# Reworking a Minibinder Against an L7Ae-Family Protein

The target is a ribosomal L7Ae/L30e/S12e/Gadd45 family protein from Clostridia; the stretch used here may be a single domain of it. The binder is a minibinder of 93 residues.

Target sequence: MNEETRTLLGFAAKSGNLVSGDNTCRAHLKSIKLVILSKDCSNETAGYFKKQFGNRCYQTGDRYELGIAIGKSPRTVIGIKDSQFARSIEKSMIGSMDEK

Starting binder sequence: QFTIKFSPDSSLKSILKKALDAIRKYGLTWFDINFKYIDKDGKEVELSDKEFSNAYLAFLNVELNSSGESKSEIEKKANKAFIDFLEIIAKAQ

Structure prediction before any mutation:
């Protein structure tokens, strides 16, 4: 996971612009603009969120890296709620070759 | 808590780099970082997370919606939007 993505995730968390956790994200699908999955999430989790979000679903890092980036315990799923943060985070991952 | 002070001559990218350096050096998280803006008149403005976030979004909006310009020109314009927003906040306090 690159430094730009880590910075954007950290600030999105700090400013209240994301939700995190598999169950929490499933409960808030309509408010989520972009999903970030850890590369080590289960196949069931990955399949669920990829079906729901299509090309707005990316995988990067592991659950520990995602947790640290947002200042929380390990996380396999992060949902970005704000459209401008979502676009910037997406752009940061495409530029780094971290795949969706 | 770690406070980063900055002025109208600062860039958002340099401010964020200072925050990342402090996080790395001191084992902090973003929740340990606070921002203080020193406005054009020298007034110290404590920024809430929401206030700084809104200024950051002003920067991102310019950066995301600009085309046909050099990267340097887009960054200058985005940073002007960031500082202009902070001056509005400073006047409101």
């Amino acid at each position: 996971m690159n430094e730009e993505t880590r910075t954007l995730l950290g600030f999105a968390a700090k400013s209240g612009n994301l939700v995190s956790g598999d169950n929490t994200c499933r409960a808030h699908l309509k408010s989520i603009k972009l999903v970030i999955l850890s590369k080590d999430c289960s196949n069931e989790t990955a399949g669920y969120f990829k079906k729901q979000f299509g090309n707005r679903c990316y995988q990067t890092g592991d659950r520990y890296e995602l947790g640290i980036a947002i200042g929380k315990s390990p996380r396999t799923v992060i949902g970005i709620k704000d459209s401008q943060f979502a676009r910037s985070i997406e752009k940061s991952m495409i530029g780094s070759m971290d795949e969706k | 808590q770690f406070t980063i002070k900055f002025s109208p001559d600062s860039s958002l990218k340099s401010i964020l780099k200072k925050a990342l350096d402090a996080i790395r050096k001191y084992g902090l998280t973003w929740f340990d970082i606070n921002f203080k803006y020193i406005d054009k008149d020298g007034k110290e403005v404590e920024l809430s997370d929401k206030e700084f976030s809104n200024a950051y979004l002003a920067f991102l909006n310019v950066e995301l919606n600009s085309s046909g310009e050099s990267k340097s020109e887009i960054e200058k314009k985005a940073n002007k939007a960031f500082i202009d927003f902070l001056e509005i906040i400073a006047k409101a306090q």

## The site and the starting interface

The target offers a mostly helical surface. One part, around Leu8, Phe11 and Phe85, is greasy. Around it lie charged residues: the acidic Glu3 and Glu4, and the basic Lys14, Arg87 and Lys91. A short loop containing Gly71 borders the site.

The starting binder meets this surface with two helices and the segment between them. In its first helix, Leu20 rests against target Glu3, and Arg24 forms a salt bridge with the same residue. In the connecting segment, Trp30 covers target Thr7, Gly10 and Phe11, while Phe31 lies against Ala13, Lys14 and Gly71. The second helix supplies a long row of contacts: Asp49 pairs with target Lys14, Phe52 and Tyr56 meet Phe11, and Leu57, Leu60, Leu64 and Asn65 continue towards Phe85, Ser88 and Arg87.

Every structure and every effect on binding described here is a computed prediction, and nothing has been measured in a laboratory. Each step changes one or two binder residues and compares the result with the baseline, the best design up to that point.

## S53D

Ser53 sits in the binder's second helix, where it only grazes target Phe11, Ser15, Asn17 and Phe85. The mutation S53D replaces this small polar side chain with a larger, negatively charged one.

The variant comes out far behind in the prediction, so the baseline stays as it was. Asp53 has no reliably modelled position against the target. A likely reason is that a charge gains little beside two phenylalanines.

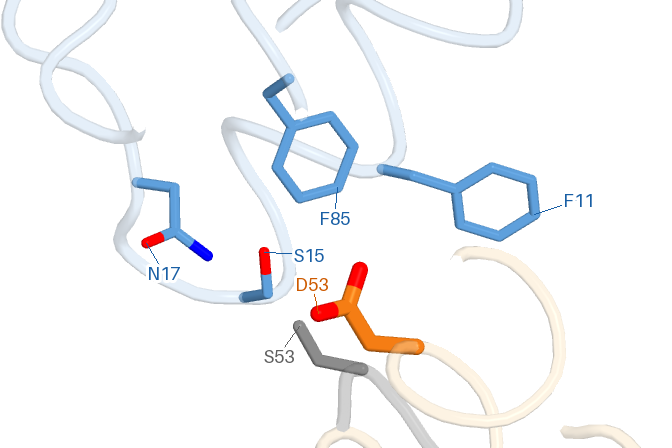
Close-up of S53D, with the old side chain in gray, the new one in orange, and target residues Phe11, Ser15, Asn17 and Phe85 in blue. Only one of the repeated predictions is pictured each time, with dashes for its possible hydrogen bonds; some don't hold up in repeat predictions, and the text doesn't count them.

## S53M + N61D

This step returns to Ser53 with a long, greasy methionine. It also changes Asn61, further along the same helix, to aspartate; Asn61 makes only slight contact with target Gln84.

In the prediction the pair comes out behind, though by less than S53D did, and the baseline is kept. Neither new side chain is placed with confidence. Methionine is much bulkier than serine, so crowding may contribute, but the two mutations cannot be told apart here.

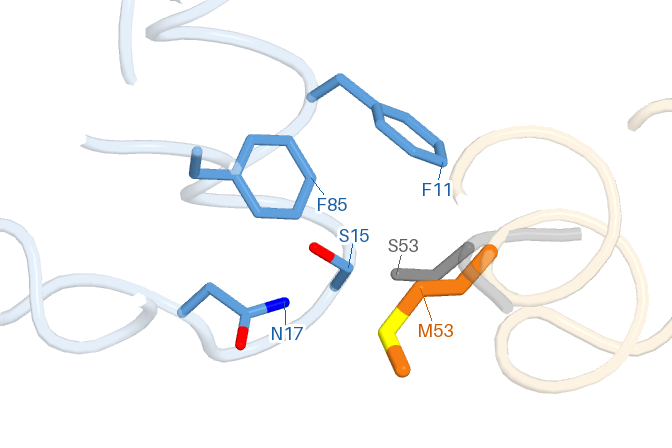
Close-up of S53M, with target residues Phe11, Ser15, Asn17 and Phe85.

## F31M

Phe31 lies in the loop after the first helix and packs against target Ala13, Lys14 and Gly71. F31M exchanges the aromatic ring for a flexible, unbranched side chain that is still hydrophobic.

The prediction puts this variant roughly level with the baseline, which is therefore retained. Met31 keeps its contacts with Ala13 and Lys14 but loses the one with Gly71, while binder Leu60 picks up a contact with target Leu8. Since both side chains are hydrophobic and of fair size, a small net effect is plausible.

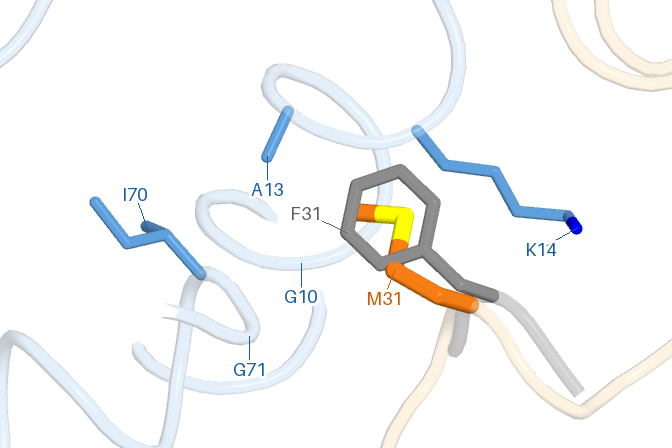
Close-up of F31M, with target residues Gly10, Ala13, Lys14, Ile70 and Gly71.

## I33D + L57P

Ile33 is on a strand of the binder, and its backbone hydrogen-bonds to target Lys14. Leu57, in the second helix, packs on target Gln84 and Phe85. I33D puts a charge on the strand, and L57P puts a proline in the helix.

Together they fall far behind the baseline in the prediction, and neither is carried forward. Both residues lose their dependable placement. Proline commonly disrupts a helix when placed within it, which is a probable part of the cause, although the share due to I33D remains unknown.

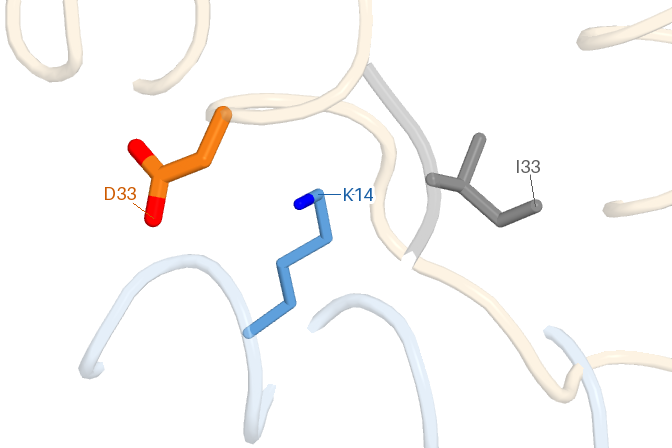
Close-up of I33D, laid onto the pose of the earlier design, with target residue Lys14.

## F52Y + Y56M

Phe52 and Tyr56 sit one helical turn apart. Phe52 packs on target Phe11, and Tyr56 on Leu8 and Phe11. F52Y adds a hydroxyl group to the first ring, while Y56M replaces the second with a flexible chain.

The double mutant is predicted to be much weaker than the baseline, which remains in place. The model no longer settles either side chain against the target. One possible reason is that the pair adds polarity at one position and removes an aromatic ring at the other, both next to Phe11.

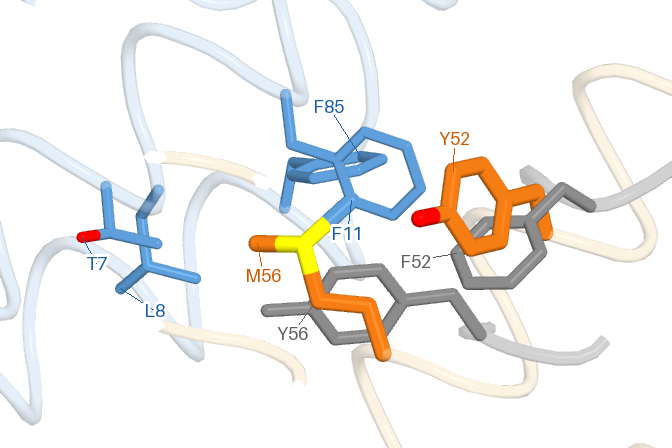
Close-up of F52Y + Y56M, with target residues Thr7, Leu8, Phe11 and Phe85.

## F52Y + L57S

F52Y appears again, this time with L57S. Phe52 still packs on target Phe11, and Leu57 on Gln84 and Phe85. Serine is both smaller and more polar than leucine.

Again the prediction places the variant far behind, and the baseline does not change. Both contacts become uncertain. Serine offers little hydrophobic surface to Phe85, which probably hurts, but F52Y may be responsible for some or all of the loss.

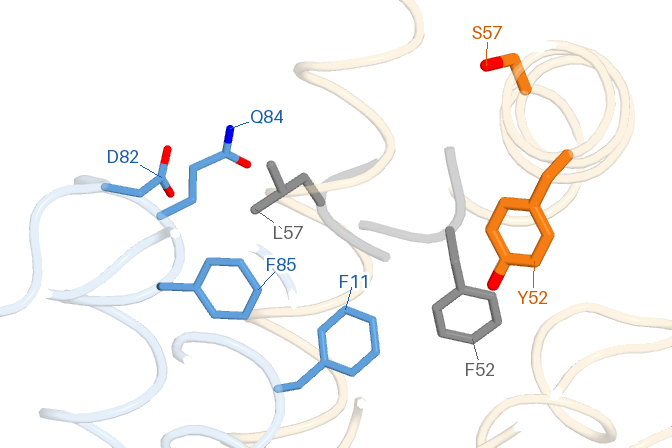
Close-up of F52Y + L57S, laid onto the pose of the earlier design, with target residues Phe11, Asp82, Gln84 and Phe85.

## I33V + L57F

Here the replacements are conservative. I33V trims the strand residue whose backbone bonds to target Lys14, and L57F enlarges the helix residue that packs on target Gln84 and Phe85.

The variant comes out behind in the prediction, by a plain margin, and the baseline is kept. Neither residue keeps a confident position. Both replacements are hydrophobic, so polarity cannot be the explanation; altered size is the likelier one, with no way to say at which position.

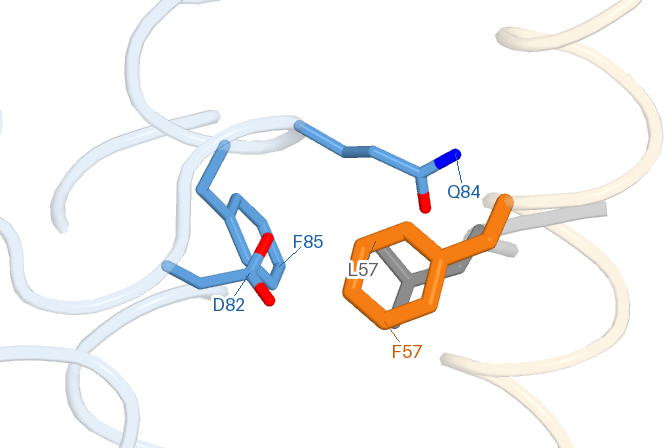
Close-up of L57F, with target residues Asp82, Gln84 and Phe85.

## W30K

Trp30 is a loop residue with broad contacts: it packs on target Thr7, Gly10 and Phe11, and its backbone hydrogen-bonds to Lys14. W30K swaps the large aromatic ring system for a slender, positively charged chain.

By the prediction this single mutation leaves the design far behind, and Trp30 stays in the baseline. Lys30 has no well-defined place at the interface. The loss of aromatic surface beside Phe11 is a reasonable explanation, and a positive charge near Lys14 would not help.

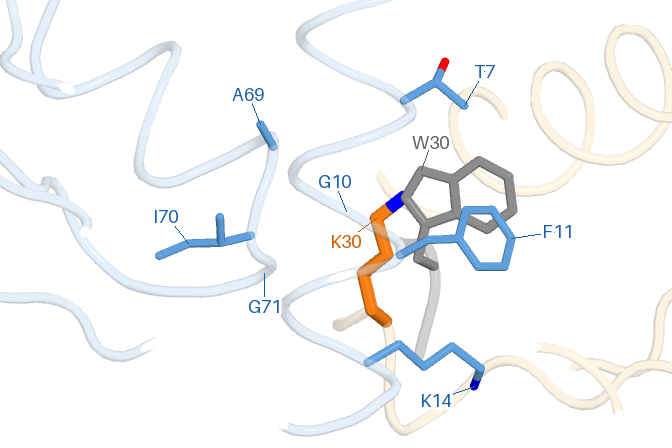
Close-up of W30K, with target residues Thr7, Gly10, Phe11, Lys14, Ala69, Ile70 and Gly71.

## E63R + L64E

Both residues are towards the end of the second helix. Glu63 only brushes target Lys91. Leu64 packs on target Gln84 and Arg87, and its backbone hydrogen-bonds to Arg87. E63R reverses a charge, and L64E replaces a greasy side chain with an acidic one.

This pair comes out ahead in the prediction and becomes the new baseline. Arg63 forms a salt bridge with target Glu4. Glu64 hydrogen-bonds to Gln84 and Ser88, packs on Ser88 and Lys91, and makes a backbone hydrogen bond to Lys91. The new side chains seem better matched to a polar, charged edge of the target, though the gain cannot yet be divided between them.

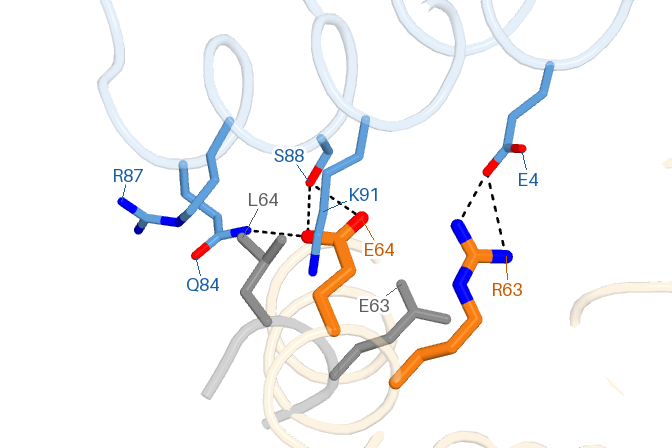
Close-up of E63R + L64E, with target residues Glu4, Gln84, Arg87, Ser88 and Lys91.

## L16I + F52D

In the new baseline, Leu16 of the first helix packs on target Thr7 and Phe11, and Phe52 still packs on Phe11. L16I moves a branch of the side chain, while F52D replaces an aromatic ring with a charge.

The result is far behind in the prediction, so the baseline stands. Neither new residue is positioned with confidence. Aspartate cannot replace the hydrophobic contact with Phe11, which makes F52D the more obvious suspect, but L16I was not examined separately.

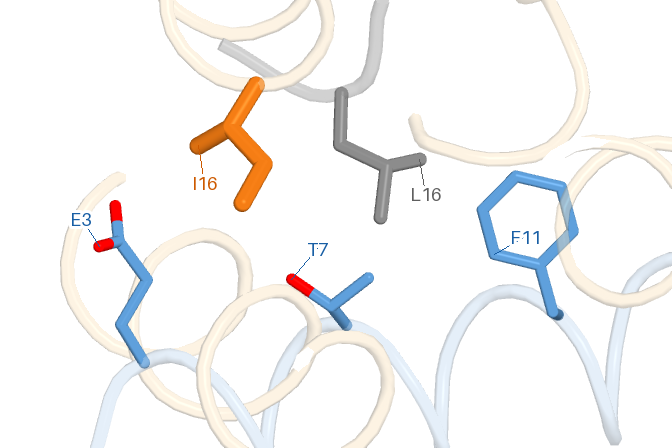
Close-up of L16I, laid onto the pose of the earlier design, with target residues Glu3, Thr7 and Phe11.

## Y56L

Tyr56 packs on target Leu8 and Phe11. Y56L removes the ring and its hydroxyl group, leaving a compact, purely hydrophobic side chain.

The prediction favors the change, and Y56L joins the baseline. Leu56 packs on Phe11 and Phe85, giving up Leu8, and binder Asn65 now hydrogen-bonds to target Arg87. A compact greasy residue probably suits the space between the two phenylalanines.

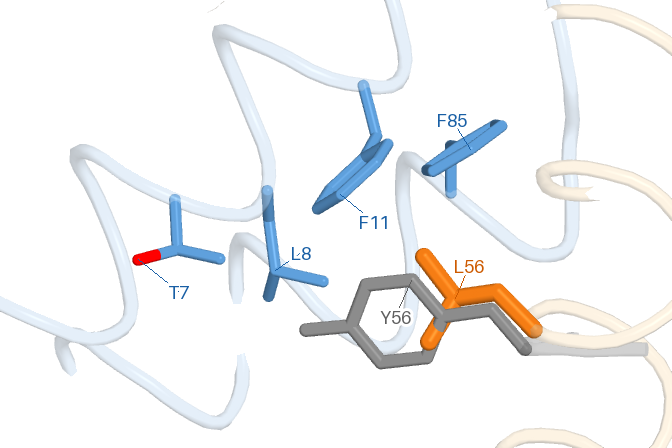
Close-up of Y56L, with target residues Thr7, Leu8, Phe11 and Phe85.

## I33Q + N65E

I33Q places a polar side chain on the strand residue whose backbone bonds to target Lys14. N65E gives a negative charge to the helix residue that hydrogen-bonds to target Arg87.

Predicted binding drops well below that of the baseline, and both mutations are set aside. Neither residue retains a clear contact. Charge alone would suggest that glutamate suits Arg87, so simple attraction does not account for the result, and the two effects remain entangled.

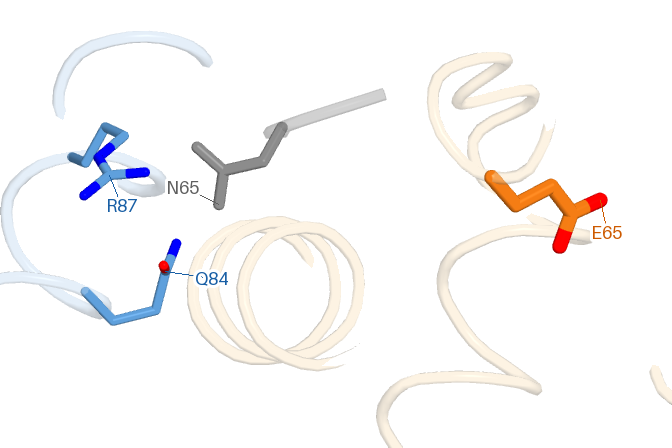
Close-up of N65E, laid onto the pose of the earlier design, with target residues Gln84 and Arg87.

## F52Y + L60A

F52Y returns beside L60A. Phe52 packs on target Phe11, and Leu60 packs on Gln84 and Ser88. Alanine keeps the helix but removes most of the leucine side chain.

The pair lands far behind the baseline in the prediction and is not kept. Both positions lose their confident contacts. Alanine's shorter reach is a likely contributor, with F52Y an equally possible one.

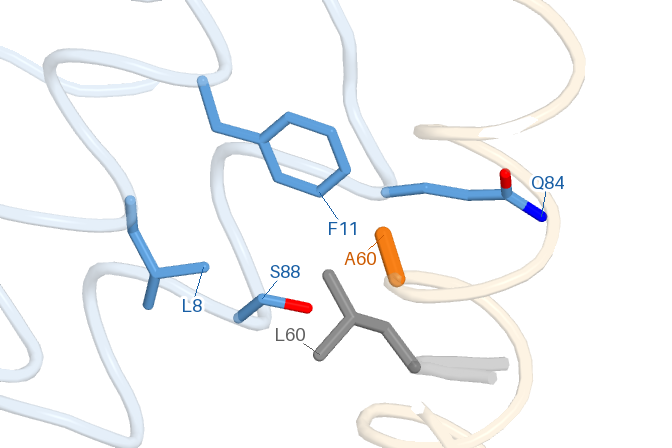
Close-up of L60A, with target residues Leu8, Phe11, Gln84 and Ser88.

## L20R + L60W

Leu20, in the first helix, packs on target Glu3; Leu60 packs on Gln84 and Ser88. L20R introduces a positive charge near that glutamate, and L60W a much larger aromatic side chain.

Once more the variant is far behind in the prediction, leaving the baseline unchanged. Yet Arg20 still packs on Glu3, and Trp60 reaches Glu4, Leu8 and Ser88. The backbone hydrogen bond from Glu64 to Lys91 disappears. That loss seems too small to explain the result; tryptophan's bulk may disturb the fit in ways the contacts do not show.

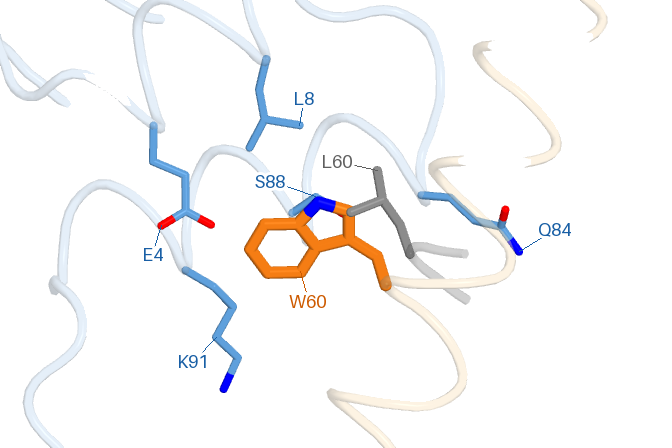
Close-up of L60W, with target residues Glu4, Leu8, Gln84, Ser88 and Lys91.

## L57Q

L57Q tests Leu57 by itself. Leucine packs on target Gln84 and Phe85, and glutamine is similar in size but polar.

On its own the mutation comes out behind in the prediction, and Leu57 is retained. Gln57 still packs on both target residues, but the hydrogen bond between binder Asn65 and target Arg87 is lost. With size nearly unchanged, the polar group facing Phe85 is the probable drawback.

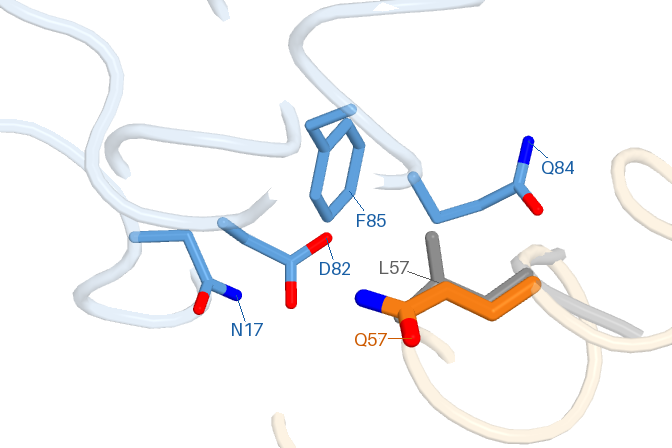
Close-up of L57Q, with target residues Asn17, Asp82, Gln84 and Phe85.

## D9N + I23M

Asp9 is in a loop and Ile23 in the first helix, and neither has a lasting contact with the target. D9N removes a negative charge, and I23M exchanges a branched side chain for a flexible one.

The pair comes out ahead in the prediction, and both mutations enter the baseline. Neither new residue touches the target steadily, and Glu64 loses its backbone hydrogen bond to Lys91. The contacts therefore do not explain the gain, nor do they show which mutation matters.

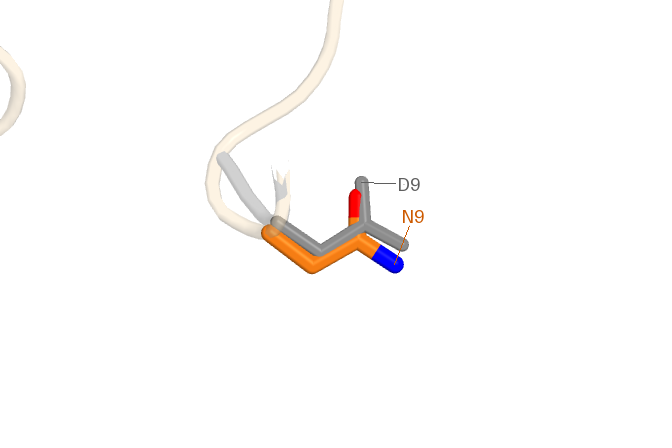
Close-up of D9N, where no target residue is close enough to be drawn.

## E64L

E64L restores the original leucine at this position while leaving Arg63 in place. Glu64 hydrogen-bonds to target Gln84 and Ser88 and packs on Ser88 and Lys91.

The reversal falls behind the baseline in the prediction, so Glu64 stays. Leu64 packs only on Arg87. Leucine cannot make the side-chain hydrogen bonds available to glutamate, which is the likely reason.

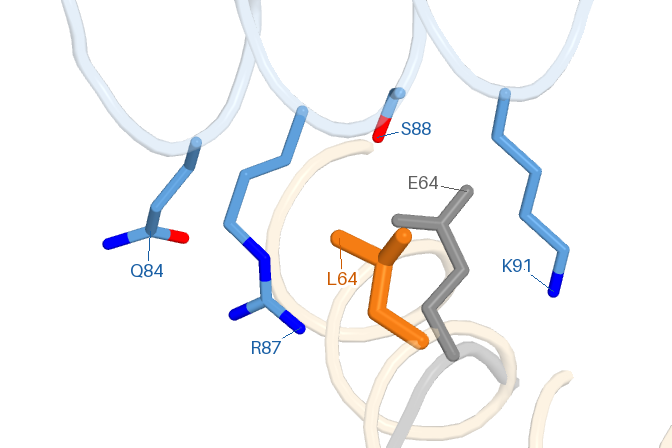
Close-up of E64L, with target residues Gln84, Arg87, Ser88 and Lys91.

## The final design

The best design overall is the baseline that holds E63R, L64E, Y56L, D9N and I23M. Its predicted binding is far better than that of the starting binder, and its interface is modelled with confidence.

Final binder sequence: QFTIKFSPNSSLKSILKKALDAMRKYGLTWFDINFKYIDKDGKEVELSDKEFSNALLAFLNVRENSSGESKSEIEKKANKAFIDFLEIIAKAQ

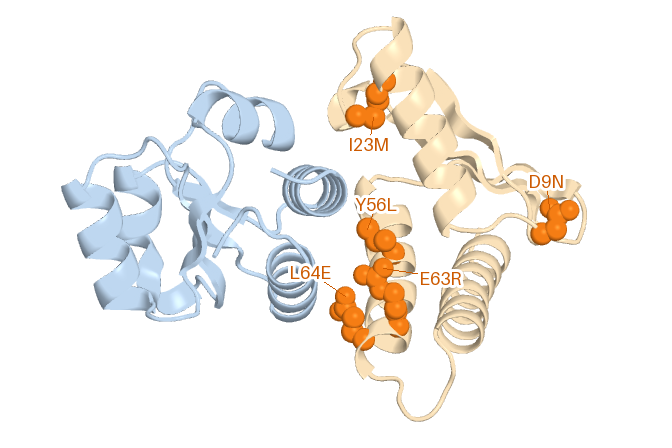
The whole final complex, with the target in pale blue, the binder in pale orange, and the side chains that differ from the start as orange spheres.

## What this target wants from a binder

The predictions favor a hydrophobic center. Trp30 should stay aromatic and broad over target Thr7, Gly10 and Phe11, since lysine there is costly. Leucine is preferred at position 56, against Phe11. It is also preferred at 57, against Gln84 and Phe85, where glutamine alone does worse and proline, serine and phenylalanine all appear in weaker pairs. Phe52 and Leu60 also look worth keeping, but their replacements were only tried in company. Position 31 is more forgiving: methionine does about as well as phenylalanine.

The edge of the site calls for polarity. Glu64 is favored over leucine near Gln84, Ser88 and Lys91, a preference supported by the single reversal. Arg63 has a fitting partner in Glu4, though its own contribution was never isolated.

Position 53 is best left small, as aspartate is strongly disfavored and methionine appears in a weaker pair. At Ile33, whose backbone meets Lys14, every variant falls behind, but always with a second mutation present. The predictions thus advise against charge in the greasy center, and against judging a mutation by its contacts alone: L20R + L60W keeps many and does poorly, while D9N + I23M adds none and does well.